User: The target is a universal stress protein from Sphingomonadaceae: MPQTYLVIVNERDEAKVSLRFAAKRALKTDRSVDVLAIVEPQEFVSWGGVQAAIEEEDMLRVEAAIAATVGEIVESSGLKPNIIIRQGDPIKVIKEIIHERDDLASLVLGAAPGKNPGPIVKHFTGEGAGDLPCPVLLVPGGLDDERIELLA

The starting minibinder is: ELDYEIFKNKGKDKLEFIVKKDGKEYRIIFYYVKTDKKLSYVFEIQPGSGVPLEILEKVREIAEEIIEKD

Co-folded model of the target and the binder:
């Protein structure tokens, strides 16, 4: 049985909404949440120590960006999201994780308000959706907490 | 124009769309809540053919019309 919602997050507000939505849906369905944050690789390396320092700083920044929202979820509900941080091209990373797993209930994506959905949403609702083992939940970034509670 | 079928569950919380275009079939669930004059929603896209964004936008428009009549 599918047990896990995989939520894609970044530093944007719509990712926070999608994470809150997934957490509420997981509580109602007795499932878990994996939060995937993706750090794009540094292209330039002139010194070995410089590359490692840049990657460490990026990882810490990403952890900080999601920590407040994850902490709120733990405090309000007791649900403890599993945090996954990867480095790489976002679309490739998501595909790799999805195809490694057989326990995903849904891929959860946040959509920015307006008509420019971003490359991850465009890919996984469009040309990439045919290869998915699970549904995609597309969560508008403008939902308030009341709407999240009612829709989840 | 879209060639579509809608399945409305007897519950009040969702509309299921089967949309057919160019030999492809798309399955989309539109979860919604309407209070006062505000409609909020979430899409669920079933595995299969991907759904072009213009089809999702059209589904949203159709769903809003159906729900407004209620």
């Amino acid at each position: 049985m599918p047990q896990t919602y995989l939520v894609i997050v970044n530093e944007r507000d719509e990712a926070k909404v999608s994470l809150r939505f997934a957490a509420k849906r997981a509580l109602k369905t007795d499932r878990s949440v994996d939060v995937l944050a993706i750090v794009e690789p540094q292209e330039f390396v002139s010194w070995g120590g410089v590359q490692a320092a840049i990657e460490e700083e990026d990882m810490l920044r990403v952890e900080a960006a999601i920590a407040a929202t994850v902490g709120e979820i733990v405090e309000s509900s007791g649900l403890k999201p599993n945090i996954i941080i990867r480095q790489g091209d976002p679309i490739k990373v998501i595909k790799e994780i999805i195809h490694e797993r057989d326990d995903l209930a849904s891929l959860v994506l946040g959509a920015a308000p307006g008509k420019n959905p971003g490359p991850i949403v465009k890919h996984f609702t469009g040309e990439g959706a045919g290869d998915l083992p699970c549904p995609v939940l597309l969560v508008p970034g403008g939902l308030d907490d009341e709407r999240i509670e009612l829709l989840a | 124009e879209l060639d579509y079928e809608i399945f409305k569950n007897k519950g009040k919380d969702k509309l299921e769309f089967i949309v057919k275009k160019d030999g492809k079939e798309y399955r989309i669930i539109f979860y919604y809540v309407k209070t006062d004059k505000k409609l909020s929603y979430v899409f669920e896209i079933q595995p299969g053919s991907g759904v072009p964004l213009e089809i999702l936008e059209k589904v949203r428009e159709i769903a809003e019309e159906i729900i407004e009549k209620d």

Where do they meet?

Reply: The binder's fourth strand pairs with the target strand at V136 and L138. Binder V33 and V42 cover a hydrophobic patch around target F21, L150 and L151, while binder L53 meets target P117. All structures and effects on binding here are predictions, not laboratory measurements.

User: Is it correct that K38Y, E44N and L53I together are predicted to outperform the start?

Reply: Incorrect; they fall far short. Binder K38 sits near the like charge of target R147, E44 against target P135 and L137, and L53 against target P117. The variant has no reliable pose, leaving the cause unclear.

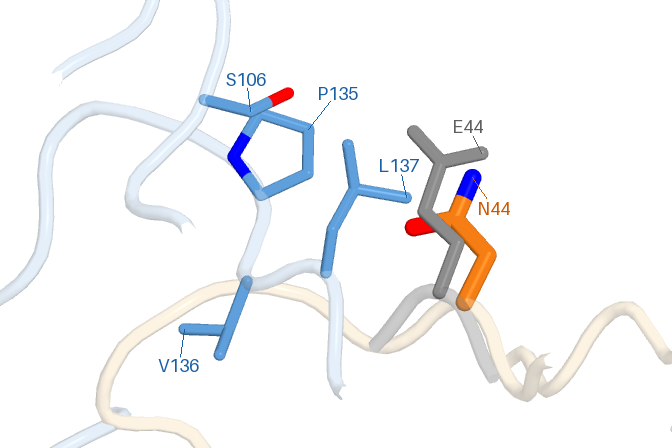
E44N overlaid on the earlier pose near target P135 and L137, with the old side chain gray, the new orange and target residues blue. Here and below, any dashes link polar atoms that lie close in one sampled model; the text counts only contacts that most of the models share.

User: Is T35E bad news for predicted binding?

Reply: No, it rises, and this becomes the template, the best design so far. On the binder's third strand, a hydrogen bond to target R147 becomes a salt bridge. That attraction plausibly outweighs repulsion from target E146.

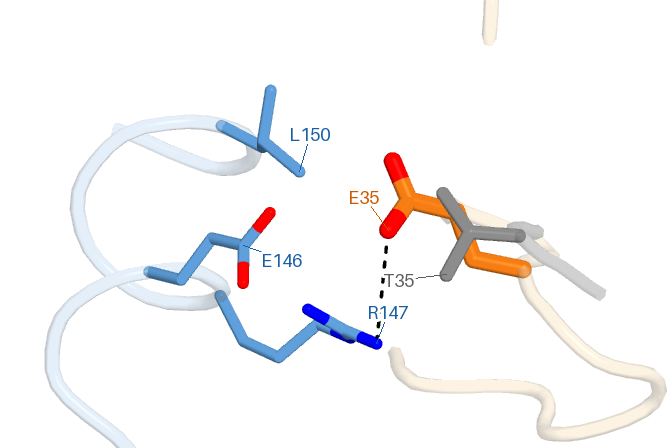
T35E beside target E146 and R147.

User: Assess whether F30L, V51I and L53Y together are likely to gain or lose affinity.

Reply: Likely to lose it. Binder position 30 stays off the interface, and I51 gains a backbone hydrogen bond to target T125. In the binder's helix, the template's L53 packs and hydrogen-bonds with T125, whereas tyrosine meets target P117 instead. This step cannot separate the effects.

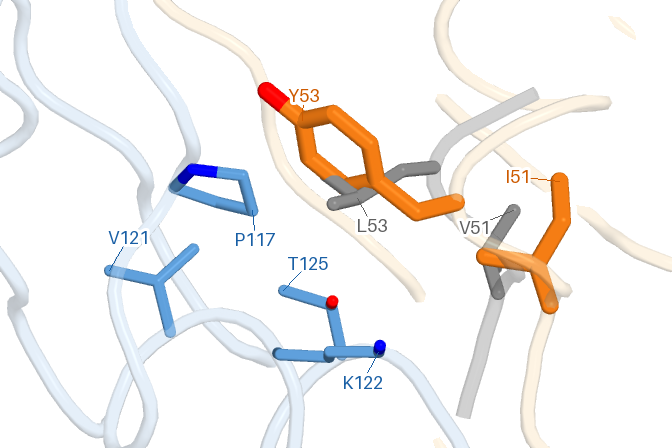
L53Y and V51I near target P117 and T125.

User: Can I make V51I alone without losing predicted binding?

Reply: Yes, it should hold steady, so the template stays. Either side chain in this binder loop only grazes target T125 and G126, so the extra methyl probably has little to grip.

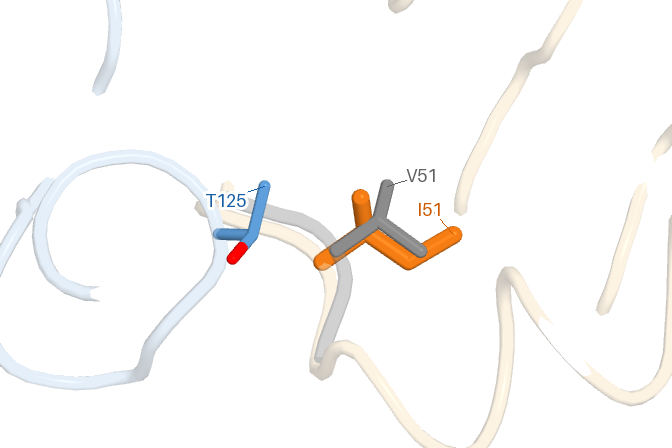
V51I beside target T125.

User: With E35N, V42W and S49W, does the modelled binder become less sticky?

Reply: Yes, much less, with no dependable pose. Binder position 35 loses the charge that pairs with target R147, and tryptophan may crowd V42's place against target F21, V139 and L151. Binder S49 is peripheral. None can be blamed individually.

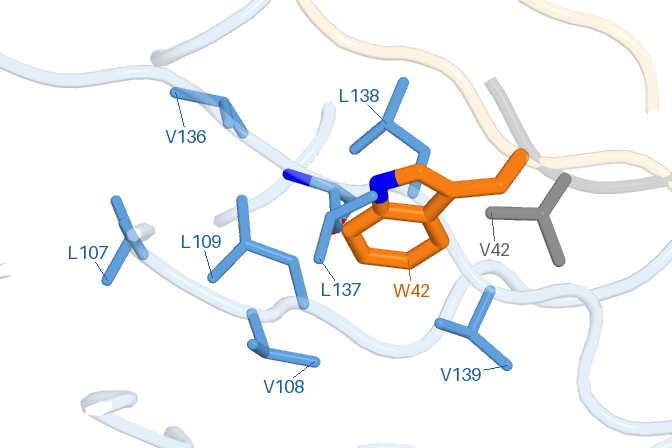
V42W overlaid on the earlier pose near target L137 and V139.

User: Are V33M, E35P and V42L together predicted to beat the template?

Reply: No, they underperform badly. Binder M33 adds contact with target R147, but P35 cannot form a salt bridge, and L42 loses target V139. A new bridge from binder D36 to R147 apparently does not compensate.

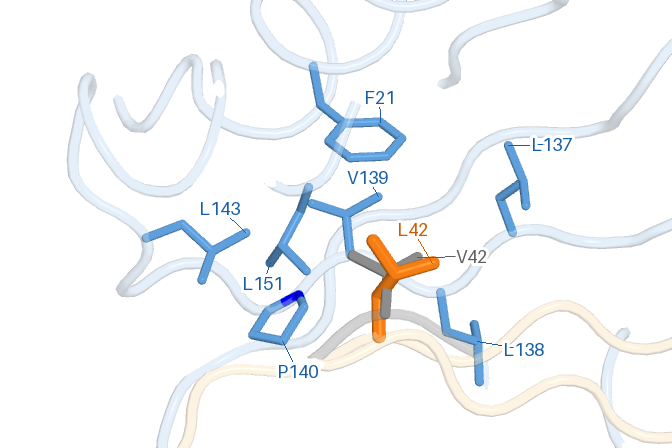
V42L among target F21, V139 and L151.

User: Is L53Y alone bad news for predicted binding?

Reply: Yes, it suffers. The binder again trades L53's contacts with target T125 for packing on P117, and I45 leaves target L138. The ring seems to disturb this template's fit, which could explain the earlier loss with F30L and V51I.

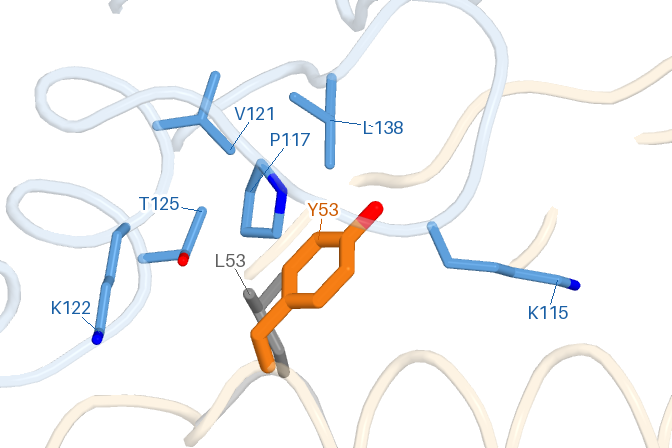
L53Y near target P117, T125 and L138.

User: Are S40D, F43M and P52I together likely to gain or lose affinity?

Reply: Likely to lose it, although binder D40 gains a salt bridge to target R147. M43 keeps the backbone pairing with target L138 but loses the phenylalanine's packing there, a possible cost. Binder I52 has no lasting contact.

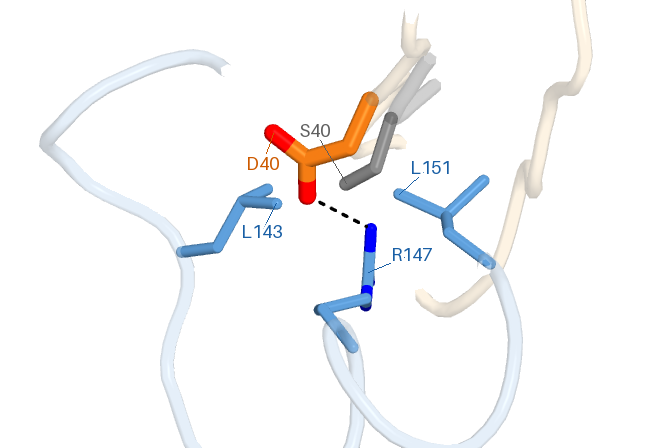
S40D beside target L143 and R147.

User: Can I make Y32R without losing predicted binding?

Reply: No, it likely drops sharply, and the pose becomes uncertain. Binder Y32 only brushes target L151, so contacts do not explain this. The ring may support the binder's own fold.

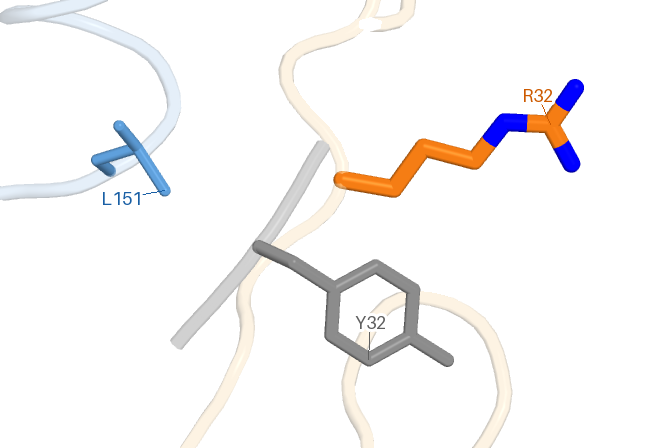
Y32R overlaid on the earlier pose near target L151.

User: With E35R, I45V and L56V, is the binder predicted to be less sticky?

Reply: Yes, far less. Binder R35 bridges to target E146 instead of R147, whose charge it now shares. The smaller V45 loses its packing on target L138, and V56 its packing on target T125. Charge and lost bulk may both matter.

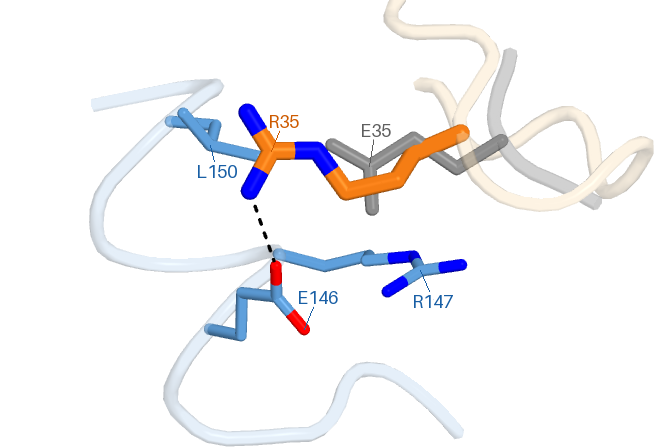
E35R near target E146, R147 and L150.

User: Is it correct that Y41I, V42M and P47L together outperform the template in the predictions?

Reply: Incorrect; they do far worse and yield no trustworthy pose. In the template, binder Y41 skims target P140, V42 fills the hydrophobic patch, and P47 rests on target P133 to P135. Methionine may fit the patch poorly, but it is not tested alone.

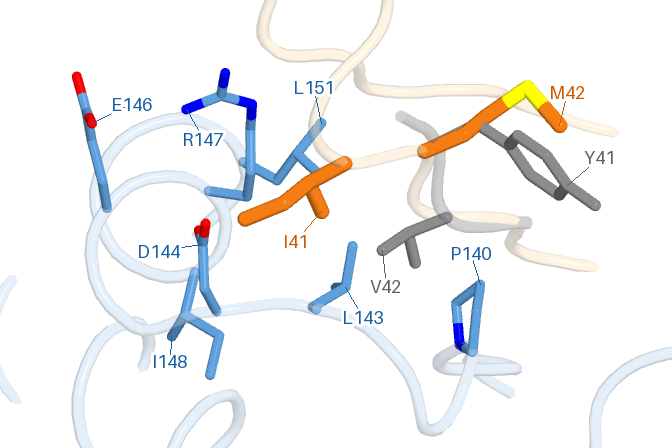
V42M and Y41I overlaid on the earlier pose near target P140, L143 and L151.

User: Is V33Y bad news for predicted binding?

Reply: No, it is neutral, and the template stays. The binder's new ring keeps target L150 and exchanges L151 for R147, apparently an even trade.

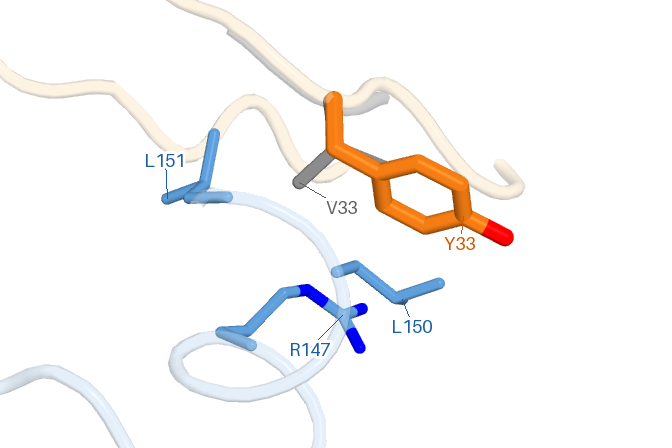
V33Y beside target R147, L150 and L151.

User: Assess the likely affinity change with S40M, P47A and L53K.

Reply: A large loss is likely. Binder M40 leaves target R147 for the stretch around P140 and L143, A47 keeps only target C134, and K53 loses steady contact. Lysine may be unwelcome near target K122, though the replacements are not separated.

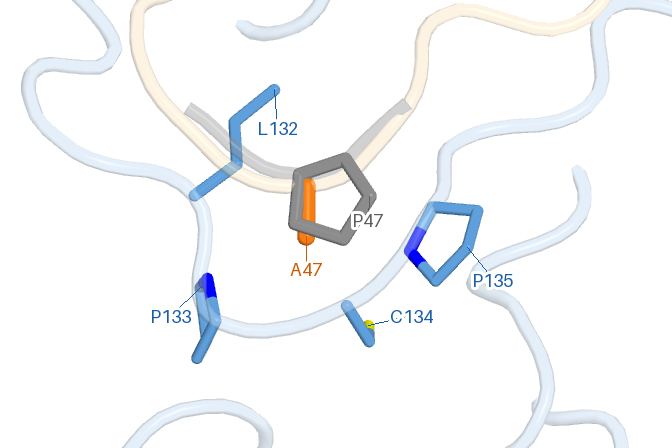
P47A beside target P133, C134 and P135.

User: Can I combine Y31A, P47A and L53F without losing predicted binding?

Reply: No, it likely drops. Binder A31 gives up light contacts with target R25 and L137, and A47 loses target P133. F53 moves from target T125 to P117 and V121, resembling the tyrosine's shift, which may contribute.

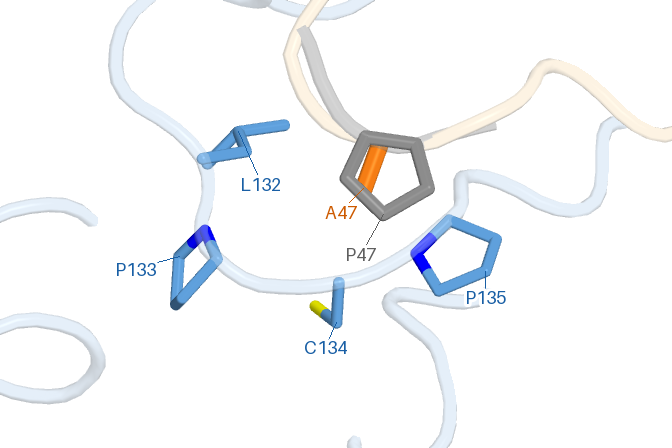
P47A near target C134 and P135.

User: With K8P, Y26R and P47A, does the modelled binder become less sticky?

Reply: No, stickier, and all three enter the template. Binder P8 is off the interface, R26 lightly touches the oppositely charged target E127, and A47 retains only target C134. Binder I45 and V51 now engage target T125, while L53 shifts from it toward target K122. This rearrangement may help, but no single replacement earns the credit.

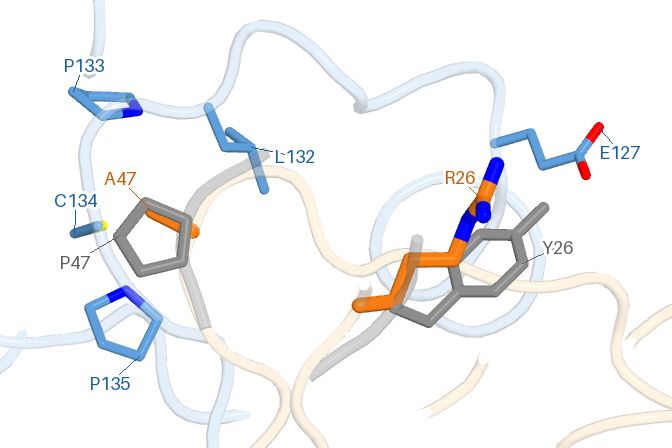
P47A and Y26R with target C134 and E127.

User: Is L53Y predicted to outperform this template?

Reply: No, it is on par. The tyrosine keeps target P117 and loses K122. Binder L53 has already left target T125 here, which may be why the ring no longer carries a cost.

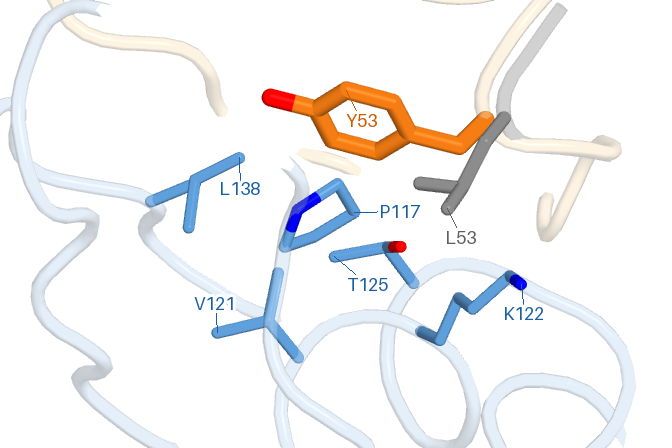
L53Y near target P117 and K122.

User: Are I6V, L53Y and E61D together bad news for predicted binding?

Reply: No, they are neutral, and none is kept. Binder positions 6 and 61 have no steady target contact before or after, and Y53 exchanges target K122 for V121 while keeping P117.

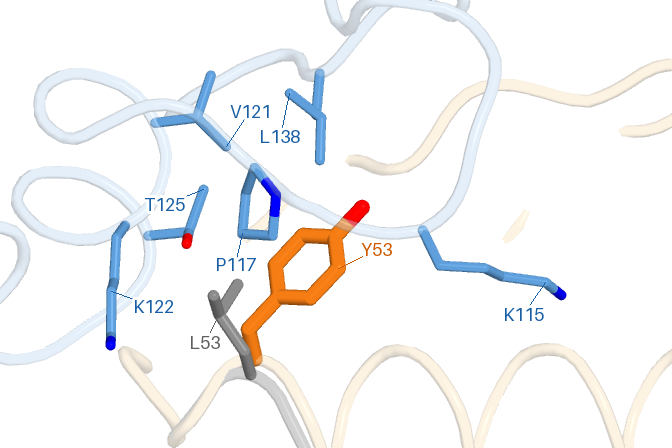
L53Y near target P117, V121 and K122.

User: Which design comes out best?

Reply: The one carrying K8P, Y26R, T35E and P47A, predicted to bind far better than the start, with a confidently modelled interface: ELDYEIFPNKGKDKLEFIVKKDGKERRIIFYYVKEDKKLSYVFEIQAGSGVPLEILEKVREIAEEIIEKD

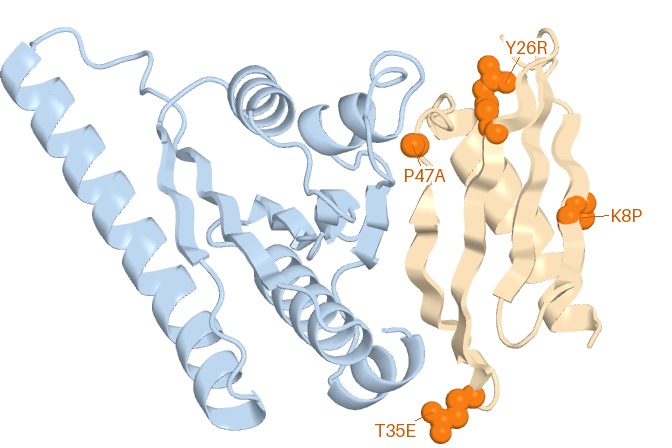
The final complex, with the target pale blue, the binder pale orange and side chains differing from the start as orange spheres.

User: What does this target want from a binder?

Reply: The predictions favor a strand whose backbone, at binder positions 43 and 45, pairs with target L138 and V136, with hydrophobic F43 and I45 packing on target L138 and T125. They favor glutamate at binder 35 facing target R147, the one gain traced to a single replacement.

Binder V42 and V33 cover the patch around target F21, L150 and L151. Position 33 tolerates tyrosine, but every larger residue tried at 42 appears in a much weaker predicted design, always alongside other replacements. Leucine at binder 53 suits both templates, whereas tyrosine depends on the surrounding fit.

The predictions argue against arginine at binder 32 and, less conclusively, against removing the acid at 35, shrinking I45 or placing lysine at 53.